Side-chain changes in a minibinder against a phage baseplate plug protein

The target is a phage baseplate plug family protein from Fibrobacter, or possibly one domain of it: MKSYVVPMSVEGSAYFTQTVNLSGQAFSFRFLWNERDQHFYMDVETTDGKKNSVKLVPNNALLGKSSVTDLGDFYLLSQDSSADPEKIEYSQYGSVWNLYWIPFDQEE

The starting design is an 89-residue minibinder: MKLDNNNPEFQIFTQEGISRKTGKPYKATVVYAFLEDDGIVRPIYIGRFSKYDKAIKKLEELLEEYKDNEENRRIIRRAIRELERLRRQ

Backbone model:
């Protein structure tokens, strides 16, 4: 399955922004750590639209139906079979759990 | 689900943020390299740097760690060359 890792290094940040090109589309991200519920949230924007306050939870289509893009979705996934999706921690974002852009067009 | 890496061999971009510990703002150059280890390509976070020279130095140190892997060394050298190009601008 064709995928792109969103480079998301938290390294002691509570809030950070970055613009990254994924599969030829530019995405502007804002990532924010919520101390109360212990999750990162993202705002994501393209030239087509934006979606704010997307909770980064494991193993789910994060955008769903939105105006940000019709070309794919984001997923928080782990290649570590021992990773517990119910116990994600600050330090695991961008390490144990990586944010993936997965285009809908999977020709191969 | 099996995921195929489609990222470029490296990525260099600007990140702006706020330190969780100190509350201080930062603006930095972030470097990732997509390197092979035991047949698996992984995103390797090289670091977050205030100056291109620091990023270049870190990548040069990484070359010593990968002296037996020519493909990873090629990718690291390409990242160094791109950082050198950006520094000249």
């Amino acid at each position: 399955m064709k995928s792109y890792v969103v480079p998301m290094s938290v390294e002691g940040s509570a809030y950070f922004t970055q613009t990254v090109n994924l599969s030829g589309q530019a995405f502007s991200f804002r990532f924010l750590w919520n101390e109360r519920d212990q999750h990162f949230y993202m705002d994501v924007e393209t030239t087509d639209g934006k979606k704010n306050s997307v909770k980064l939870v494991p193993n789910n289509a994060l955008l769903g139906k939105s105006s940000v893009t019709d070309l794919g979705d984001f997923y928080l996934l782990s290649q570590d079979s021992s990773a517990d999706p119910e116990k994600i921690e600050y330090s695991q974002y961008g390490s144990v759990w990586n944010l993936y852009w997965i285009p809908f067009d999977q020709e191969e | 689900m099996k995921l195929d890496n489609n990222n470029p061999e490296f990525q260099i971009f600007t990140q702006e943020g706020i330190s969780r510990k100190t509350g201080k703002p930062y603006k930095a150059t972030v470097v990732y390299a997509f390197l092979e280890d035991d047949g698996i390509v992984r995103p390797i976070y090289i670091g977050r740097f205030s100056k291109y020279d620091k990023a270049i130095k870190k990548l040069e140190e990484l070359l010593e760690e990968y002296k037996d892997n020519e493909e990873n060394r090629r990718i690291i050298r390409r990242a160094i060359r791109e950082l050198e190009r950006l520094r000249r601008q």

The site runs along the target's N-terminal strand (Met1 to Val5), through a loop (Pro7 to Ala14) and into the strand beginning at Tyr15, with Tyr90 and Tyr100 also taking part. The binder pairs its backbone with both strands and lays side chains against the loop. All structures and effects on binding here are computational predictions, not measurements. Each variant mutates the best design so far, initially the starting design, and is compared with it.

With Asn7→Pro + Glu16→Gln applied, predicted binding is greatly reduced. Binder Asn7 normally rests against target Tyr4 and Val5 and hydrogen-bonds to the Val5 backbone, while binder Glu16 pairs backbones with target Thr17. The variant cannot be placed reliably on the target. Proline is the plausible culprit, since it lacks the side-chain amide and constrains the loop, but the mutations are not tested separately.

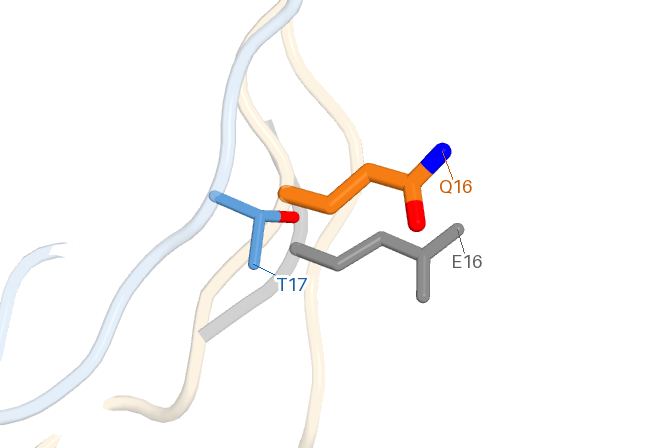
Binder Glu16→Gln beside target Thr17, with the old side chain gray, the new one orange and the target blue. Each close-up shows one of several predicted models, with close polar atoms joined by dashes; only those that persist from model to model count as bonds in the text.

One would expect the Gln15→Ser + Ile18→Tyr variant to bind far more weakly than the starting design. Binder Gln15 touches target Phe16 and hydrogen-bonds to target Gln18, and binder Ile18 lies against target Tyr15. Serine may be too short and tyrosine too bulky for these roles, though no dependable complex emerges to show it.

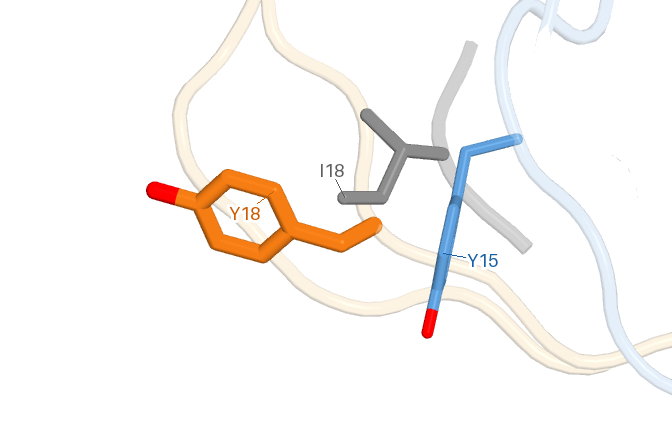
Binder Ile18→Tyr near target Tyr15, with the variant superimposed on the earlier pose.

The prediction for Met1→Tyr + Lys2→Ile is an improvement, and both mutations carry forward. Binder position 1 still touches target Met1, and position 2 keeps its backbone bond to that residue. An aromatic ring and a nonpolar neighbor may suit the methionine better. Elsewhere, binder Ile18 swaps a backbone bond from target Ala14 to Ser13, binder Arg20 loses its salt bridge to target Glu35, and binder Tyr45 loses its bond to target Glu11, so the contacts alone do not explain the gain.

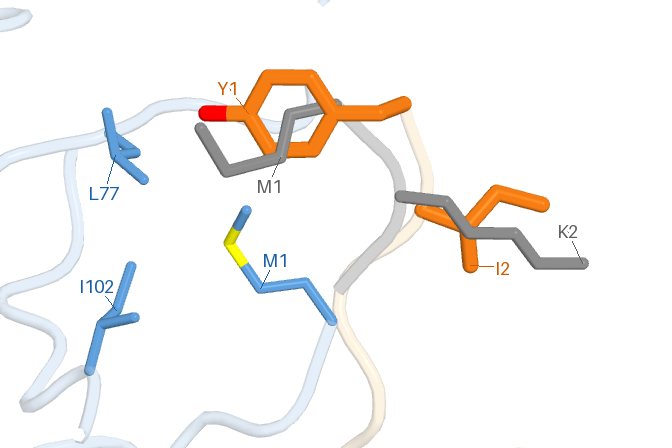
Binder Met1→Tyr + Lys2→Ile with target Met1, Leu77 and Ile102.

The likely effect of Gln11→Leu + Phe13→Tyr is that modelled binding gets much weaker. Binder Gln11 only grazes the target, whereas leucine settles against target Pro7. Binder Phe13 spans target Pro7, Gln18 and Val20, but tyrosine retains only Pro7, and binder Gln15 loses its bond to target Gln18. The added hydroxyl may fit this partly nonpolar patch poorly.

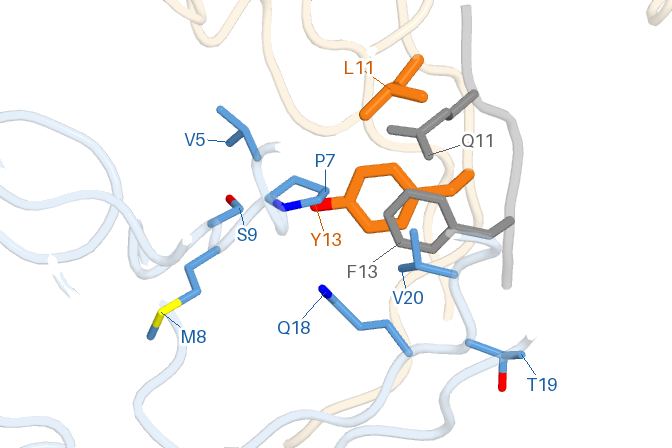
Binder Gln11→Leu + Phe13→Tyr around target Pro7, Gln18 and Val20.

Under Tyr1→Ile + Leu3→Gln + Gln11→Asp, computed affinity moves downward. Binder position 1 lets go of target Met1, and position 3 trades packing against target Met1, Ser3 and Tyr100 for a glancing contact with target Gln79. Binder position 11 stays peripheral. Backbone bonds from binder Ile2 and Asp4 to target Met1 also disappear, suggesting that the terminus loosens without its hydrophobic packing.

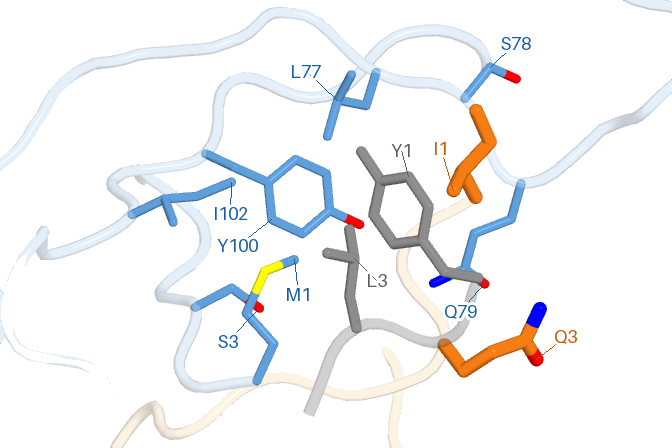
Binder Tyr1→Ile + Leu3→Gln near target Met1, Ser3, Gln79 and Tyr100.

With Phe13→Tyr + Arg20→His + Tyr32→Phe, binding is predicted to fall sharply. Binder Tyr13 gains a hydrogen bond to target Gln18 but again leaves target Val20. Binder His20 keeps arginine's contacts with target Gly12 and Tyr90 and adds Ser13 and Ala14. Binder Phe32 stays on target Pro7 but cannot make tyrosine's bond to the target Met8 backbone. These mixed changes do not clearly account for so large a drop.

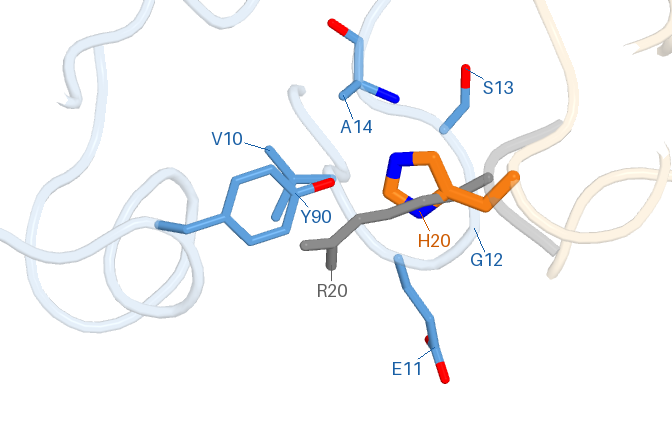
Binder Arg20→His among target Gly12, Ser13, Ala14 and Tyr90.

The Leu3→Ser + Tyr45→His variant is expected to bind much more weakly than the best design so far. Binder His45 stays against target Ser9 and adds a hydrogen bond to it. Binder Ser3, however, keeps none of leucine's packing against target Met1, Ser3 and Tyr100, and binder Ile2 and Asp4 lose backbone bonds to the target's first strand. A small polar residue seems unable to anchor this segment.

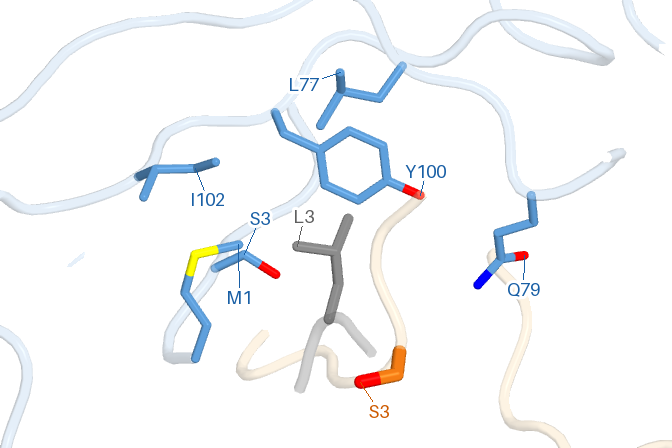
Binder Leu3→Ser near target Met1, Ser3, Leu77 and Tyr100.

For Ile2→Lys + Asn7→Lys, the computed result is a large setback, with no trustworthy bound arrangement. Binder Ile2 contributes a backbone bond to target Met1, which lysine also makes in the starting design. Suspicion therefore leans toward binder position 7, where a long, charged chain may not reproduce asparagine's compact fit against target Tyr4 and Val5.

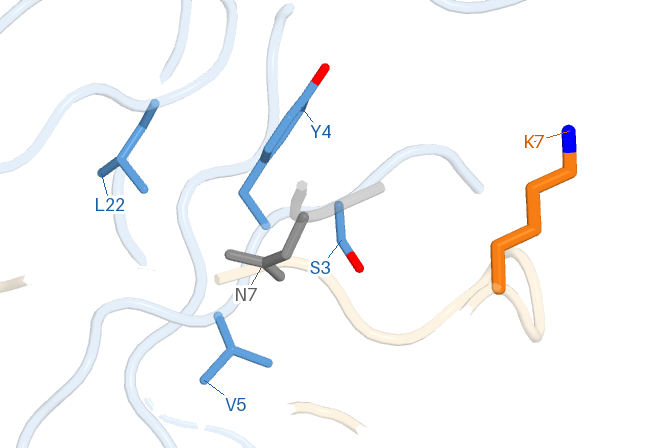
Binder Asn7→Lys near target Ser3, Tyr4, Val5 and Leu22, with the variant overlaid on the earlier pose.

The predicted effect of Glu16→Asn + Arg20→Asn + Tyr45→Phe is stronger binding, and all three are kept. Binder Asn16 preserves the backbone pairing with target Thr17, and binder Phe45 still rests on target Ser9. Binder Asn20 keeps the backbone bond to target Gly12 and adds hydrogen bonds to target Tyr90 and the Ala14 backbone. Binder Arg48 also gains bonds to the backbone of target Ser9 and Glu11. A better-bonded loop is a reasonable explanation, though no single mutation can take the credit.

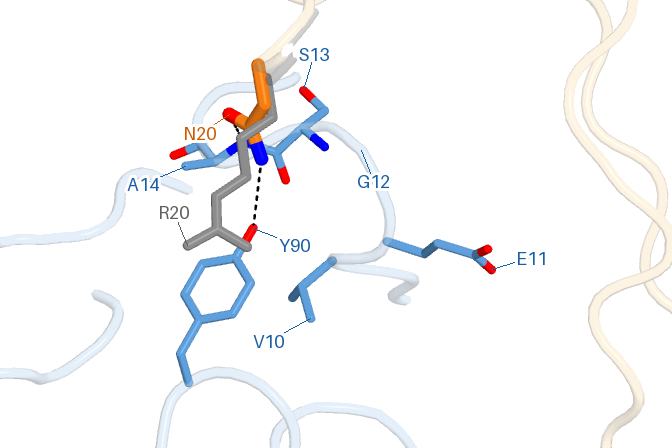
Binder Arg20→Asn with target Gly12, Ser13, Ala14 and Tyr90.

Under Ile2→Lys + Tyr26→Leu + Phe45→Gly, modelled affinity drops steeply. Binder Lys2 retains the backbone bond to target Met1. Leucine at binder position 26 loses tyrosine's packing and hydrogen bond with target Ser13, and glycine at 45 has no side chain to lay against target Ser9. Binder Tyr32 and Arg48 also lose their bonds to that serine's backbone. Removing both rings probably leaves the loop poorly supported.

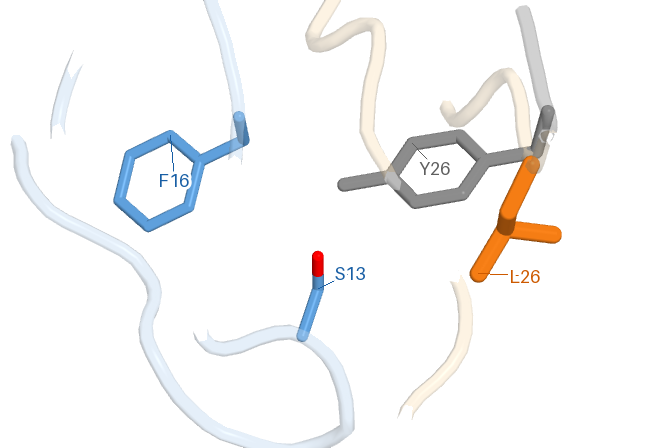
Binder Tyr26→Leu beside target Ser13 and Phe16.

With Asn7→Asp + Asn20→Arg + Arg48→Thr applied, predicted binding is much reduced, and the binder's placement becomes uncertain. Each replaced side chain hydrogen-bonds to the target backbone: binder Asn7 at target Val5, Asn20 at target Ala14, and Arg48 at target Ser9 and Glu11. Aspartate cannot donate a hydrogen bond as asparagine can, and the other replacements greatly alter reach, so several attachments may fail together.

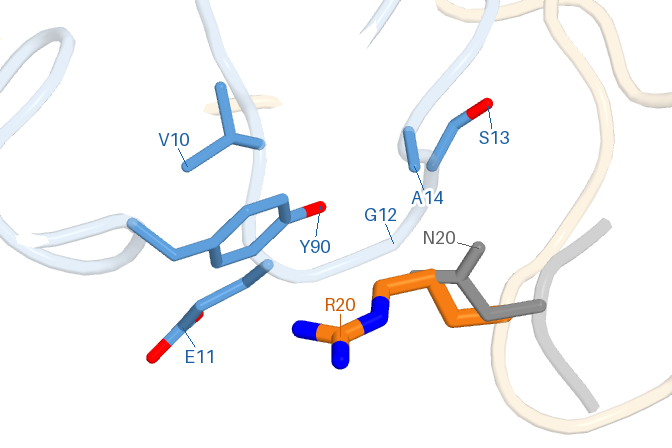
Binder Asn20→Arg near target Gly12, Ser13, Ala14 and Tyr90.

One would expect Gln11→Ala + Tyr26→Asp to bind far less tightly than the best design so far. Binder Gln11 merely brushes target Val5, Pro7 and Asn21, whereas binder Tyr26 both packs against and hydrogen-bonds to target Ser13. Replacing that ring with a short acid looks the costlier change, but there is no reliable pose to check.

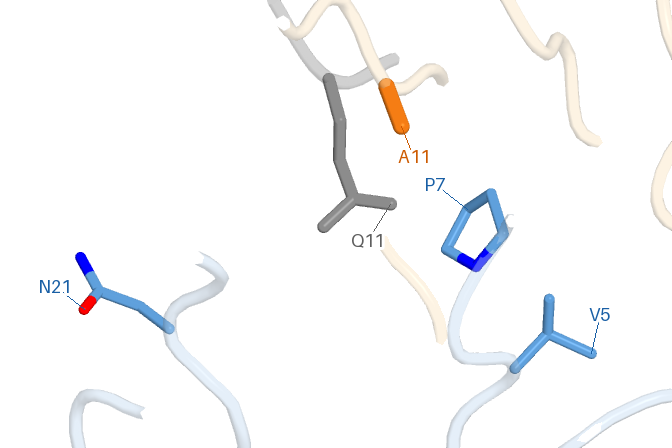
Binder Gln11→Ala with target Val5, Pro7 and Asn21.

The forecast for Ile18→His + Phe45→Leu + Arg48→Leu is a major setback. Binder His18 keeps isoleucine's contacts with target Ser13 and Tyr15. Both leucines, however, only skim target Ser9, giving up the ring's packing and arginine's bonds to the loop backbone. Binder Tyr26 and Tyr32 also lose bonds to target Ser13 and Ser9, respectively, which suggests a general loosening around the loop.

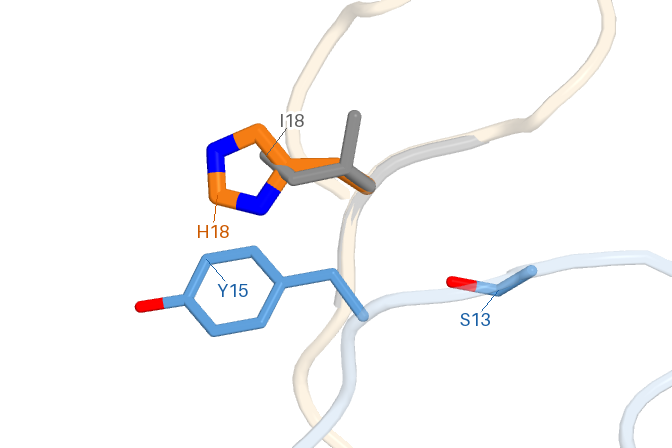
Binder Ile18→His beside target Ser13 and Tyr15.

The expected effect of Ile2→Val + Arg48→Glu is that binding gets far weaker. Binder Val2 keeps the backbone bond to target Met1. Binder Glu48 touches and hydrogen-bonds to target Ser9, but arginine's bonds to the backbone of target Ser9 and Glu11 are gone, and binder Tyr26 and Tyr32 again lose bonds to the loop. A carboxylate cannot donate to backbone carbonyls and may also repel target Glu11.

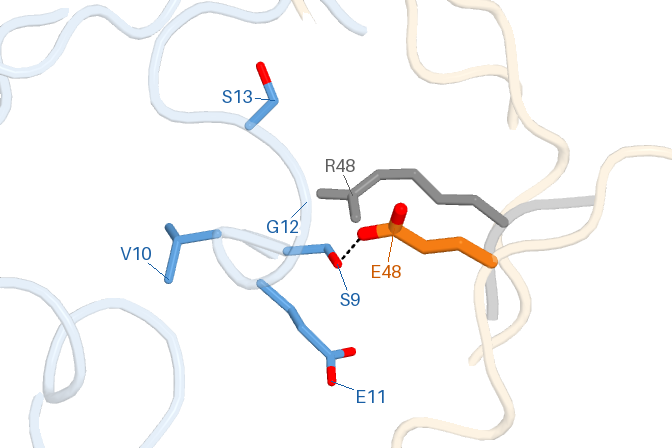
Binder Arg48→Glu along the target loop from Ser9 to Ser13.

Under Ile2→Val + Tyr32→Phe, predicted affinity moves upward, and both mutations are retained. Binder Val2 gives up the backbone bond to target Met1 and hardly contacts it. Binder Phe32 loses tyrosine's bonds to the backbone of target Met8 and Ser9 but now packs against target Met8 as well as Pro7. Nonpolar packing may outweigh those bonds. Each mutation also appears in a much poorer variant above, so accompanying changes matter.

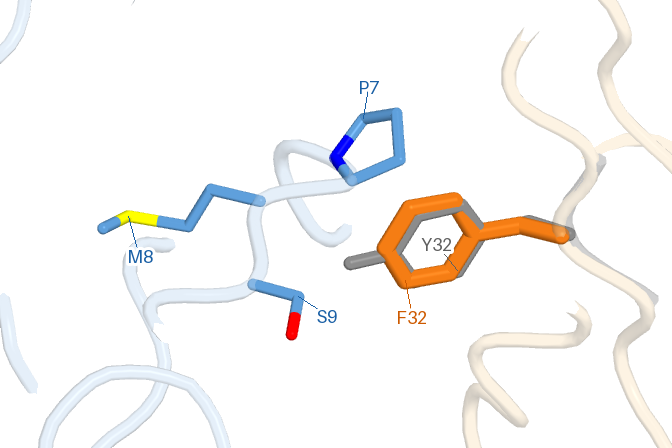
Binder Tyr32→Phe with target Pro7, Met8 and Ser9.

With Tyr1→Trp + Leu3→Lys + Tyr26→Trp applied, computed binding is heavily reduced. Binder Trp1 sits against target Gln79 instead of Met1, binder Lys3 has no lasting contact in place of leucine's packing, and binder Asp4 loses its backbone pairing with target Met1 and Ser3. Binder Trp26 touches target Ser13 and Phe16 but lacks tyrosine's hydrogen bond. The terminal strand pairing again appears to fray.

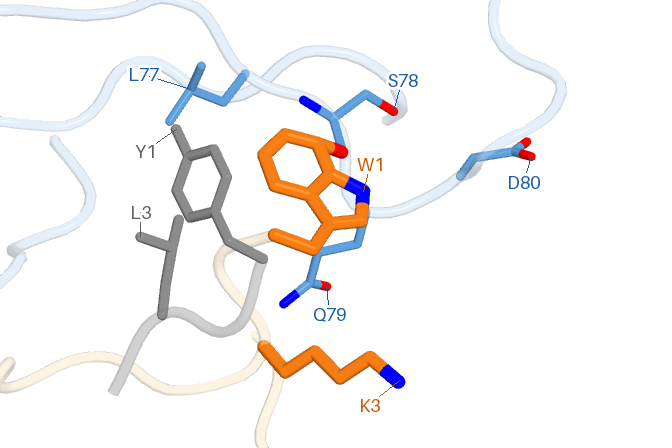
Binder Tyr1→Trp + Leu3→Lys near target Leu77 to Asp80, with the old binder superimposed on the new pose.

The best design overall carries Met1→Tyr + Lys2→Val + Glu16→Asn + Arg20→Asn + Tyr32→Phe + Tyr45→Phe. Its interface is confidently modelled, and it is predicted to bind far better than the start.

Its sequence is: YVLDNNNPEFQIFTQNGISNKTGKPYKATVVFAFLEDDGIVRPIFIGRFSKYDKAIKKLEELLEEYKDNEENRRIIRRAIRELERLRRQ

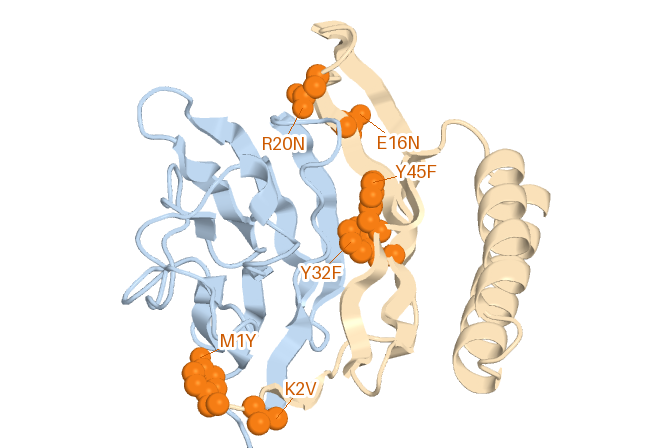
The whole final complex, with the target pale blue, the binder pale orange and side chains that differ from the start as orange spheres.

For this target, the predictions favor backbone pairing with both strands, through binder positions 4, 6, 16 and 18, supported by closely fitting side chains. Since mutations always come in groups here, preferences at single positions are inferences. Along the first strand, they point to a hydrophobic leucine at binder position 3 against target Met1 and Tyr100, asparagine at 7 for the target Val5 backbone, and tyrosine at 1 followed by a branched nonpolar residue. Along the second, they favor binder Phe13 over target Pro7 and Val20, binder Gln15 reaching target Gln18, and binder Ile18 on target Tyr15.

Around the target loop, the predictions favor rings for packing and hydrogen-bond donors for its backbone. On the binder, that means phenylalanine at 32 and 45, tyrosine at 26 for target Ser13, a compact asparagine at 20 and arginine at 48. They argue against polar or charged residues at binder position 3, replacing Asn7, Tyr26 or Arg48, adding a hydroxyl to Phe13, and shrinking the side chain at 45.